# Mutating an antibody Fv against a DUF1048 protein

The target is a DUF1048 domain-containing protein from Bacillota: MNFWEKITGSDMTKEMKTFESRAKKLPADYQTAWKQINANLWPHSDFTGRNLMPILDGVLGLLEETAADGQRVQEVLGDDIKGFCSALAGEEGAKVLSRQVARAAQQ

The starting Fv, numbered sequentially along each chain: VH: EVQLVESGGGLVQPGGSLRLSCAASGFTVSDYAMTWVRQAPGKGLEWIGYIDGGDGDTYYASWAKSRSTISRDTSKNTVYLQMGSLRAEDMAVYYCARGMPGKPDYLGAWGQGTTVTVSS VL: AIRMTQSPSSFSASTGDRVTITCQASESTDTFVSWYQQKPGKAPKLLIYYDYILQSGVPSRFSGSGSGTDFTLTISSLQPEDFATYYCAQVDYSDDPNMVFGGGTKVEIK

Backbone model:
Amino acid sequence: MNFWEKITGSDMTKEMKTFESRAKKLPADYQTAWKQINANLWPHSDFTGRNLMPILDGVLGLLEETAADGQRVQEVLGDDIKGFCSALAGEEGAKVLSRQVARAAQQ
Amino acid sequence: EVQLVESGGGLVQPGGSLRLSCAASGFTVSDYAMTWVRQAPGKGLEWIGYIDGGDGDTYYASWAKSRSTISRDTSKNTVYLQMGSLRAEDMAVYYCARGMPGKPDYLGAWGQGTTVTVSS
Amino acid sequence: AIRMTQSPSSFSASTGDRVTITCQASESTDTFVSWYQQKPGKAPKLLIYYDYILQSGVPSRFSGSGSGTDFTLTISSLQPEDFATYYCAQVDYSDDPNMVFGGGTKVEIK
Repeated sequence: MNFWEKITGSDMTKEMKTFESRAKKLPADYQTAWKQINANLWPHSDFTGRNLMPILDGVLGLLEETAADGQRVQEVLGDDIKGFCSALAGEEGAKVLSRQVARAAQQ
Repeated sequence: EVQLVESGGGLVQPGGSLRLSCAASGFTVSDYAMTWVRQAPGKGLEWIGYIDGGDGDTYYASWAKSRSTISRDTSKNTVYLQMGSLRAEDMAVYYCARGMPGKPDYLGAWGQGTTVTVSS
Repeated sequence: AIRMTQSPSSFSASTGDRVTITCQASESTDTFVSWYQQKPGKAPKLLIYYDYILQSGVPSRFSGSGSGTDFTLTISSLQPEDFATYYCAQVDYSDDPNMVFGGGTKVEIK
């Protein structure tokens, strides 16, 4: 961890680089979805954006599992990524993600 | 509501020095990374250096290290730039900028700048 | 320290045009690119951070892309208020932190 990251709270840069590295390993359609998810989630961030770190980690895990199972990204995320991100950012976001993980595990 | 106001520009002689101030309002300087950037007439943006508002640690561009000092006064919520051995190429608009909350690499708030003119 | 090379340095465009500006880093870093807009006589304004995330209040016609050493800023349909100079930037952490701006790209009205 360099000085900039340690002193100014830039640990999120490391987390984001890790997320992008994981996302690069996904099929092309999943990579496109990942970028769309980020573009639609960041407007819902708190003061620093730390509230999005566990959400992004959870979503990326879902995409990784779904891609490994051979499912199509639309089957997991649906047709409305903006609406999905709005739901994730709401008070019940953890429940939204848990429901999608359970659905993906079932088939 | 977030404002940065630079001051202290003006006419200086070659070999002289400048001391610029950046008065911050709407936020507490000690919680942010604060940056000085300059722009010579008709030229691009040039990073000068950075200060961690909390502990006062500083970093500088290699060209600026030997003749620049960035400091802050937390009681006045103000950041300073001192630069000596001024030359014609130091003629520029000097901007103060603040990093985004939690994201110091991205300069989300800027002052309007203060102009330094170097003449004989 | 990295160098950020922008191209083109300037060009003329019409309202409604799709505009693409490129920025090339001399080597890959562990950080993301940001993009700034500057109008004459004004301070720069942050448009994009984390390579592709729009800052609050920035219109959706702006987008960023790229990876490694090659990055682009795209304006999908140029508006009158978009005639400005655009800068990319990145912080190099290979030694002490060092922020580097590209040379800028001036978008002029045709």

All structures and binding outcomes here are computed predictions, not experimental measurements.

1. Light-chain tyrosine 50, which rests on target Met16 and Trp42, goes to arginine, and light-chain isoleucine 53, on target Asn38 and Trp42, to phenylalanine. The variant is predicted to bind far more weakly than the starting design, which remains the incumbent. No reliable pose emerges. Charge or extra bulk may disturb this hydrophobic patch.

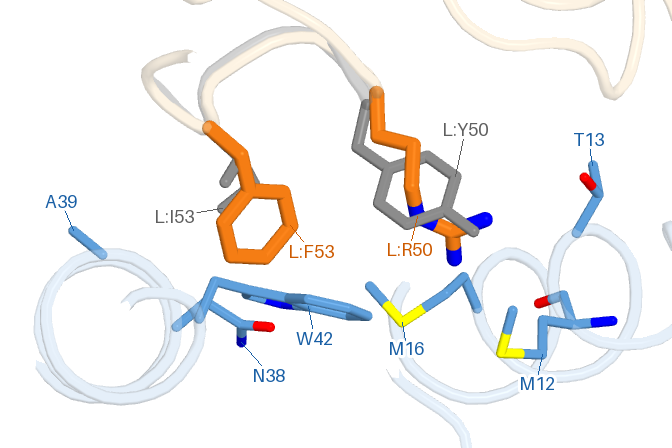
Light-chain tyrosine 50 to arginine and isoleucine 53 to phenylalanine, overlaid on the earlier pose near target Met16, Asn38 and Trp42 (old side chains gray, new orange, target blue). Dashes in these pictures mark polar contacts in a single prediction; the text counts only contacts that most of the models share.

2. Heavy-chain aspartate 55, with no steady contact, goes to glycine, and heavy-chain proline 101, on target Phe47 and Thr48, to glutamate. Predicted binding is about the same, so the incumbent stays. Gly55 makes no lasting contact and Glu101 keeps only Thr48, suggesting that proline's contact with Phe47 contributes little.

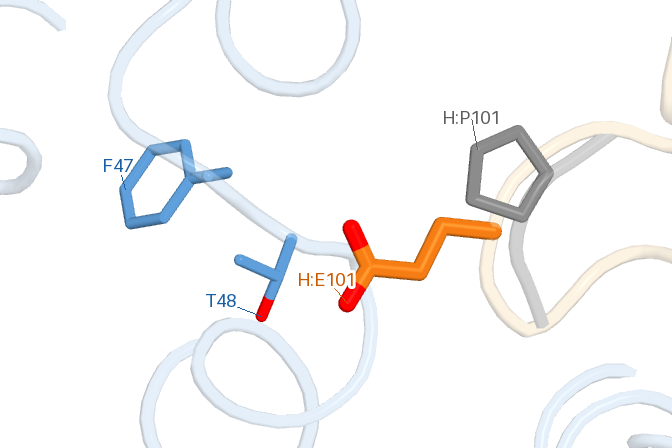
Heavy-chain proline 101 to glutamate, with target Phe47 and Thr48.

3. Light-chain proline 97, which lies against target Trp4, goes to threonine. This is expected to help, and the variant becomes the incumbent. Thr97 only grazes Trp4, so contacts do not explain the gain.

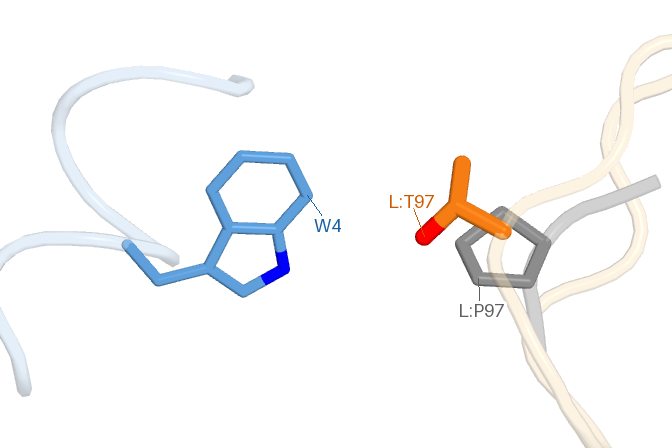
Light-chain proline 97 to threonine, with target Trp4.

4. Heavy-chain lysine 103 goes to proline and heavy-chain aspartate 105 to glutamate. The lysine touches target Met12 and Trp42 and hydrogen-bonds to Thr48's backbone; the aspartate brushes target Thr8 and Thr13. The pair is predicted to bind more tightly, and both mutations carry forward. Pro103 keeps Trp42, while Glu105 contacts target Trp4 and hydrogen-bonds to Thr13. Either a stiffer loop or glutamate's longer reach could be responsible.

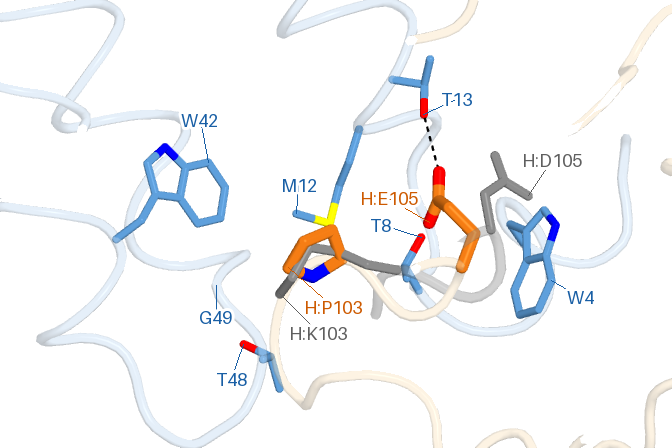
Heavy-chain lysine 103 to proline and aspartate 105 to glutamate, with target Trp4, Met12, Thr13 and Trp42.

5. Heavy-chain glycine 102 and proline 104 each go to isoleucine, heavy-chain glutamate 105 to glutamine, and light-chain isoleucine 53 to proline. The originals contact, respectively, target Phe47's backbone, Trp4 and Thr8, Trp4 and Thr13, and Asn38 and Trp42. This is expected to hurt greatly, and the incumbent stands. The pose shifts: Ile102 bonds to target Gly49's backbone, Ile104 disengages, Gln105 meets target Met12 and Pro53 target Ala39. Branched side chains may distort the heavy-chain loop, though no mutation is isolated.

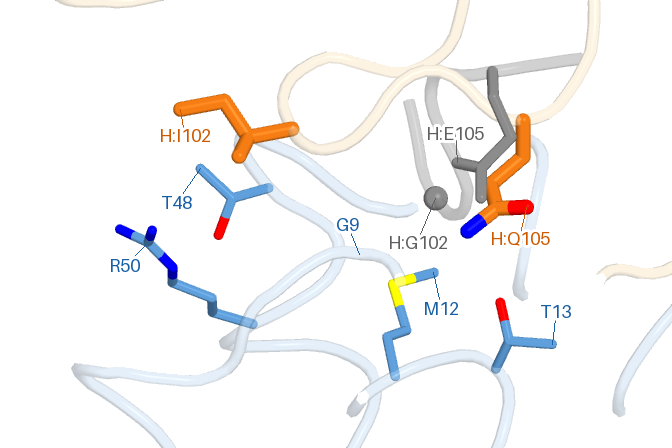
Heavy-chain glycine 102 to isoleucine and glutamate 105 to glutamine near target Met12, Thr13 and Thr48, the old binder overlaid on the new pose.

6. Light-chain tyrosine 49, a framework residue against target Trp42, goes to aspartate. A far weaker binder is expected, leaving the incumbent in place. The variant has no dependable pose, probably because a short, charged side chain cannot replace a ring against tryptophan.

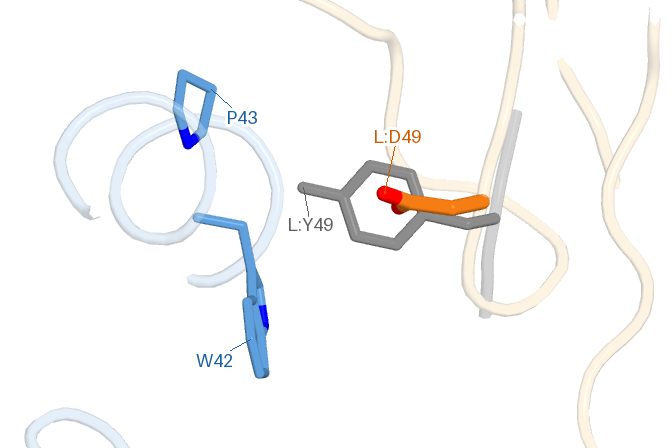
Light-chain tyrosine 49 to aspartate, overlaid on the earlier pose beside target Trp42 and Pro43.

7. Heavy-chain tyrosine 50 (on target Phe3 and Trp4) goes to aspartate, and heavy-chain aspartate 52 (on target Phe3, salt-bridged to Lys6) to glycine. Light-chain phenylalanine 32 (on target Thr13, Met16, Lys17 and Glu20) goes to tyrosine, and light-chain tyrosine 93 (on target Asn2, Trp4 and Thr13) to histidine. Predicted binding is much weaker, and the set is dropped. In a shifted pose, both heavy-chain positions disengage, Tyr32 keeps only Glu20, and His93 meets Lys17. Lost aromatic packing around Trp4 plausibly contributes.

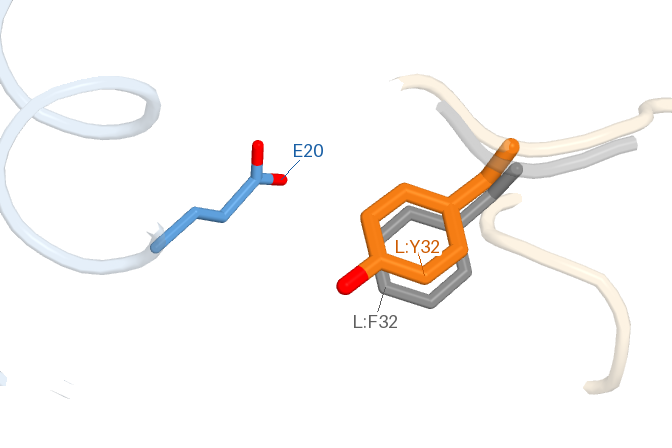
Light-chain phenylalanine 32 to tyrosine near target Glu20, the old binder overlaid on the new pose.

8. In the heavy chain, tyrosine 32 (no steady contact) goes to isoleucine, alanine 33 (on target Trp4) to leucine, aspartate 52 (on target Phe3 and Lys6) to leucine, and proline 101 (on target Asp46) to glutamine. The variant is expected to be a stronger binder and becomes the incumbent. Ile32 meets target Phe47, Leu52 rests on target Ile7, and Leu33 skims Ile7 and Thr8. Gln101 touches Asp46 and Phe47 and hydrogen-bonds to target Ser45's backbone. Together these may outweigh the lost salt bridges to Lys6.

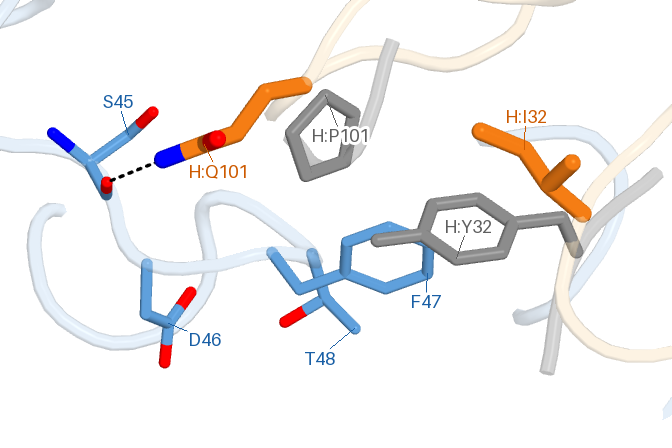
Heavy-chain proline 101 to glutamine and tyrosine 32 to isoleucine, with target Ser45, Asp46 and Phe47.

9. Heavy-chain glycine 54, which grazes target Phe3, goes to aspartate. Predicted binding hardly changes, and the incumbent remains. Asp54 finds no steady partner, as might be expected at the interface's edge.

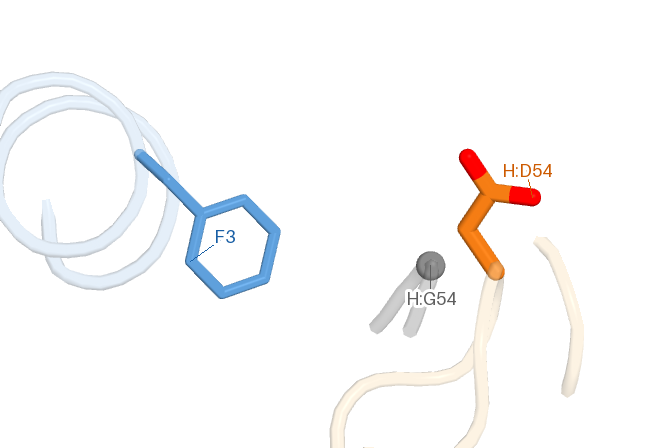
Heavy-chain glycine 54 to aspartate, with target Phe3.

10. Light-chain tyrosine 52 goes to serine. The tyrosine lies against target Glu20, Lys35 and Asn38, hydrogen-bonding to Glu20 and Asn38. The variant is predicted to bind far more weakly and is discarded. It adopts a different pose, with Ser52 just brushing Lys35. Serine keeps a hydroxyl but presumably lacks the ring's reach and packing surface.

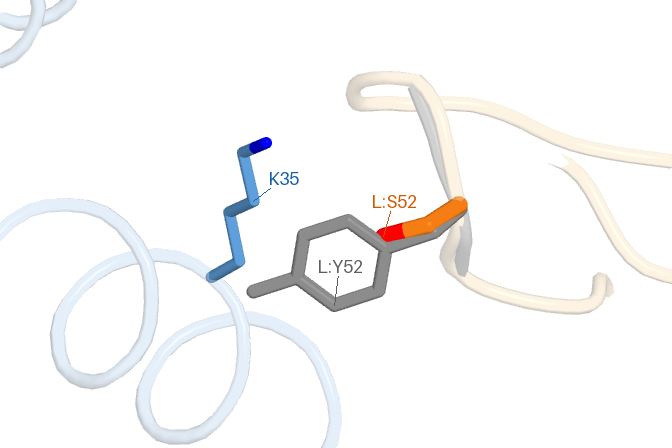
Light-chain tyrosine 52 to serine near target Lys35, the old binder overlaid on the new pose.

11. In the heavy chain, leucine 33 (grazing target Ile7 and Thr8) goes to alanine, leucine 52 (on Ile7) to glutamate, glutamine 101 (on target Ser45, Asp46 and Phe47) to proline, and glutamate 105 (bonded to target Thr13) to aspartate. These are expected to hurt badly, so the incumbent holds. The pose shifts: Ala33 and Glu52 disengage, Pro101 touches only Ser45, and Asp105 loses the hydrogen bond. The loss probably reflects undoing several contacts from earlier gains at once.

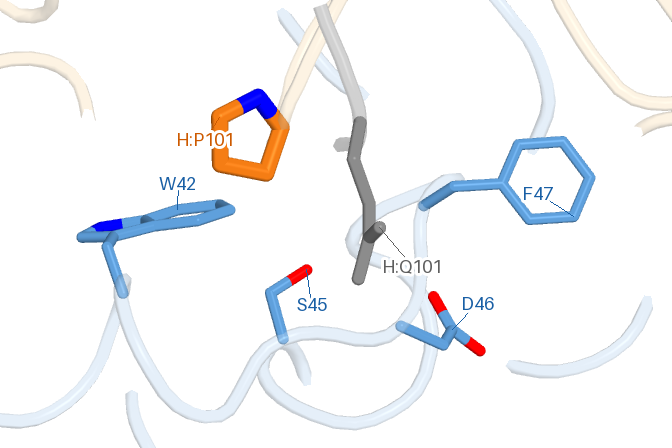
Heavy-chain glutamine 101 to proline, with target Ser45, Asp46 and Phe47.

12. In the heavy chain, aspartate 31 (on target Phe47) goes to glutamate, aspartate 55 (on target Phe3) to glutamine, glycine 102 (backbone-bonded to Phe47) to glutamate, and proline 104 (on target Thr8 and Gly9) to tyrosine. Weaker binding is predicted, and none is kept. Glu102 gains a salt bridge with target Arg50 and Tyr104 keeps proline's partners, but Glu31 and Gln55 disengage. The new bridge apparently cannot offset the loosened hold on target Ser45 through Phe47.

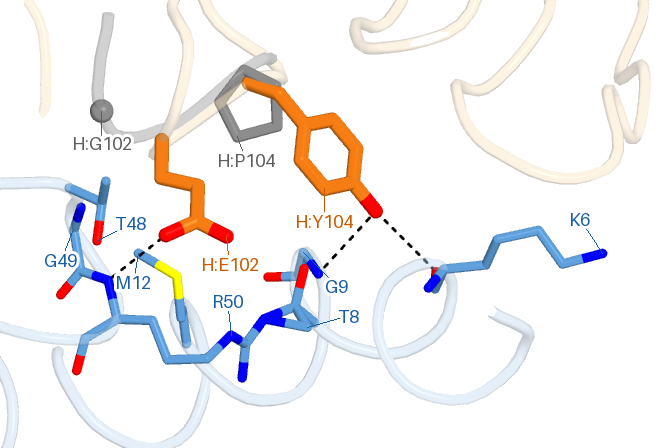
Heavy-chain glycine 102 to glutamate and proline 104 to tyrosine, with target Thr8, Gly9, Gly49 and Arg50.

13. Heavy-chain tyrosine 59, which touches and hydrogen-bonds to target Trp4, goes to leucine, and light-chain tyrosine 52, on target Glu20, Lys35 and Asn38, to lysine. The result is expected to be a much weaker binder and is set aside. No trustworthy pose forms. Each mutation removes a ring and a hydroxyl, so either could be the cause.

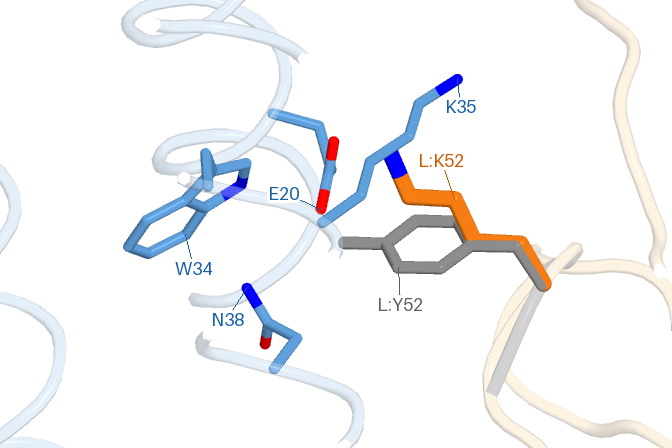
Light-chain tyrosine 52 to lysine, overlaid on the earlier pose among target Glu20, Trp34, Lys35 and Asn38.

14. Heavy-chain glycine 54 goes to aspartate and light-chain threonine 29 to isoleucine; the originals skim target Phe3 and Lys17, respectively. Little difference in binding is expected, and the incumbent stays. Asp54 now rests on Phe3, while Ile29 has no steady contact. Both positions seem peripheral.

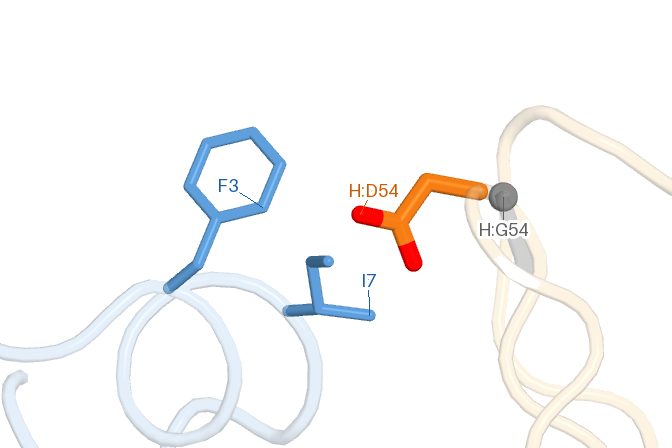
Heavy-chain glycine 54 to aspartate, with target Phe3 and Ile7.

15. Heavy-chain tyrosine 59 (on target Trp4) goes to tryptophan. In the light chain, threonine 31 (on target Thr13 and Lys17) goes to isoleucine, phenylalanine 32 (on target Thr13, Met16, Lys17 and Glu20) to tyrosine, and tyrosine 52 (bonded to target Glu20 and Asn38) to phenylalanine. The variant is predicted to bind much more weakly, and the incumbent is retained. Tyr32 gains hydrogen bonds, but Phe52 makes none, Ile31 loosens, and Trp59 moves to target Phe3. Losing the original hydrogen bonds may cost more than the new ones supply.

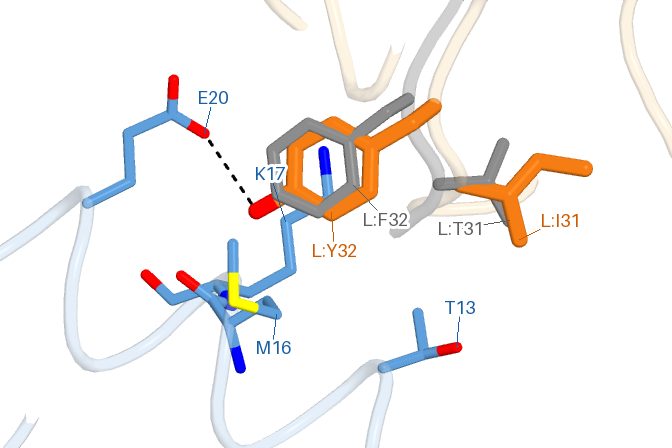
Light-chain phenylalanine 32 to tyrosine and threonine 31 to isoleucine, with target Thr13, Met16, Lys17 and Glu20.

16. Heavy-chain aspartate 31, against target Phe47, goes to glutamate. Predicted binding is essentially unchanged, as is the incumbent. Glu31 loses the contact, which therefore seems dispensable.

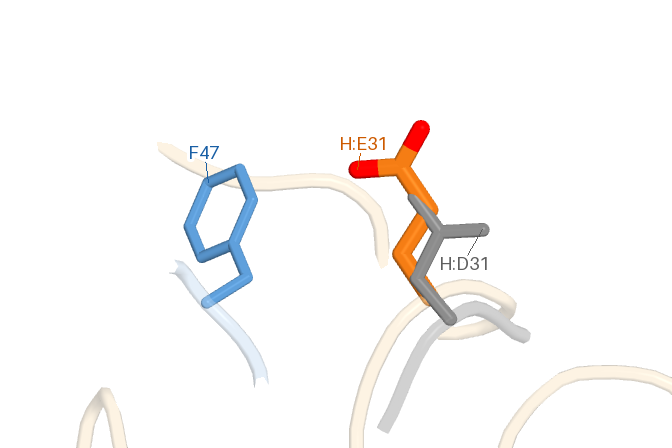
Heavy-chain aspartate 31 to glutamate, with target Phe47.

17. Heavy-chain isoleucine 32 goes to leucine, leucine 52 to glycine, and aspartate 55 to serine; they touch target Phe47, Ile7 and Phe3, respectively. Light-chain phenylalanine 32, on target Thr13, Met16, Lys17 and Glu20, goes to glutamate. This is expected to hurt severely, and the incumbent stays. No credible pose results. Lost hydrophobic packing and a negative charge near Glu20 are both possible causes.

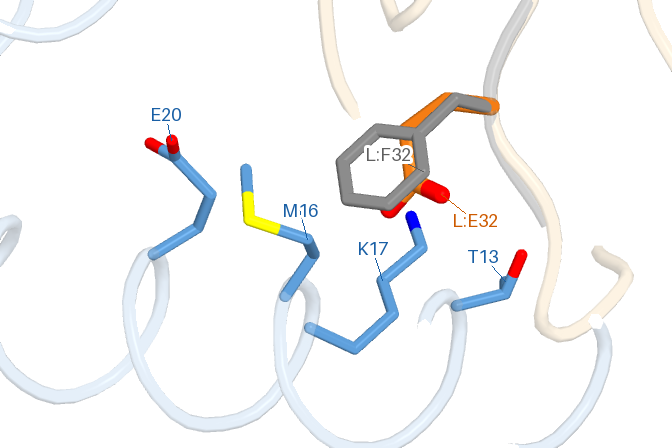
Light-chain phenylalanine 32 to glutamate, overlaid on the earlier pose beside target Thr13, Met16, Lys17 and Glu20.

The best design comes from trial 8, carries the mutations of trials 3 and 4, and is predicted to bind far more tightly than the start: VH: EVQLVESGGGLVQPGGSLRLSCAASGFTVSDILMTWVRQAPGKGLEWIGYILGGDGDTYYASWAKSRSTISRDTSKNTVYLQMGSLRAEDMAVYYCARGMQGPPEYLGAWGQGTTVTVSS VL: AIRMTQSPSSFSASTGDRVTITCQASESTDTFVSWYQQKPGKAPKLLIYYDYILQSGVPSRFSGSGSGTDFTLTISSLQPEDFATYYCAQVDYSDDTNMVFGGGTKVEIK

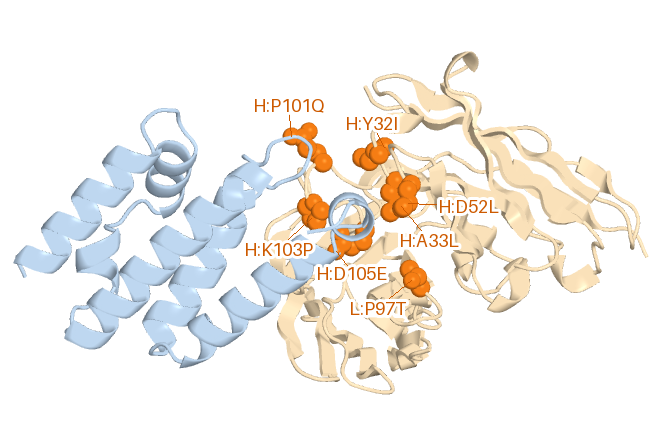
The final complex, with the target pale blue, the binder pale orange and side chains that differ from the start as orange spheres.

The predictions favor light-chain aromatic rings against the target's helices. Single mutations give the clearest evidence: Tyr49 covers target Trp42, and Tyr52 combines packing with hydrogen bonds to target Glu20 and Asn38. Combined mutations also suggest keeping light-chain Tyr50 and Ile53 on target Trp42, and light-chain Phe32 along target Thr13 to Glu20.

In the heavy chain, the predictions favor Tyr59 on target Trp4, nonpolar Leu52 and Ile32 on target Ile7 and Phe47, and a loop of Gln101, Gly102, Pro103, Pro104 and Glu105 that hydrogen-bonds to target Ser45, Phe47 and Thr13. These were tested only in groups. Heavy-chain 31 and 54 and light-chain 29 tolerate the changes tried, without predicted benefit. The changes to avoid are small or charged replacements for the interface rings and, more tentatively, bulk at heavy-chain 102 and 104.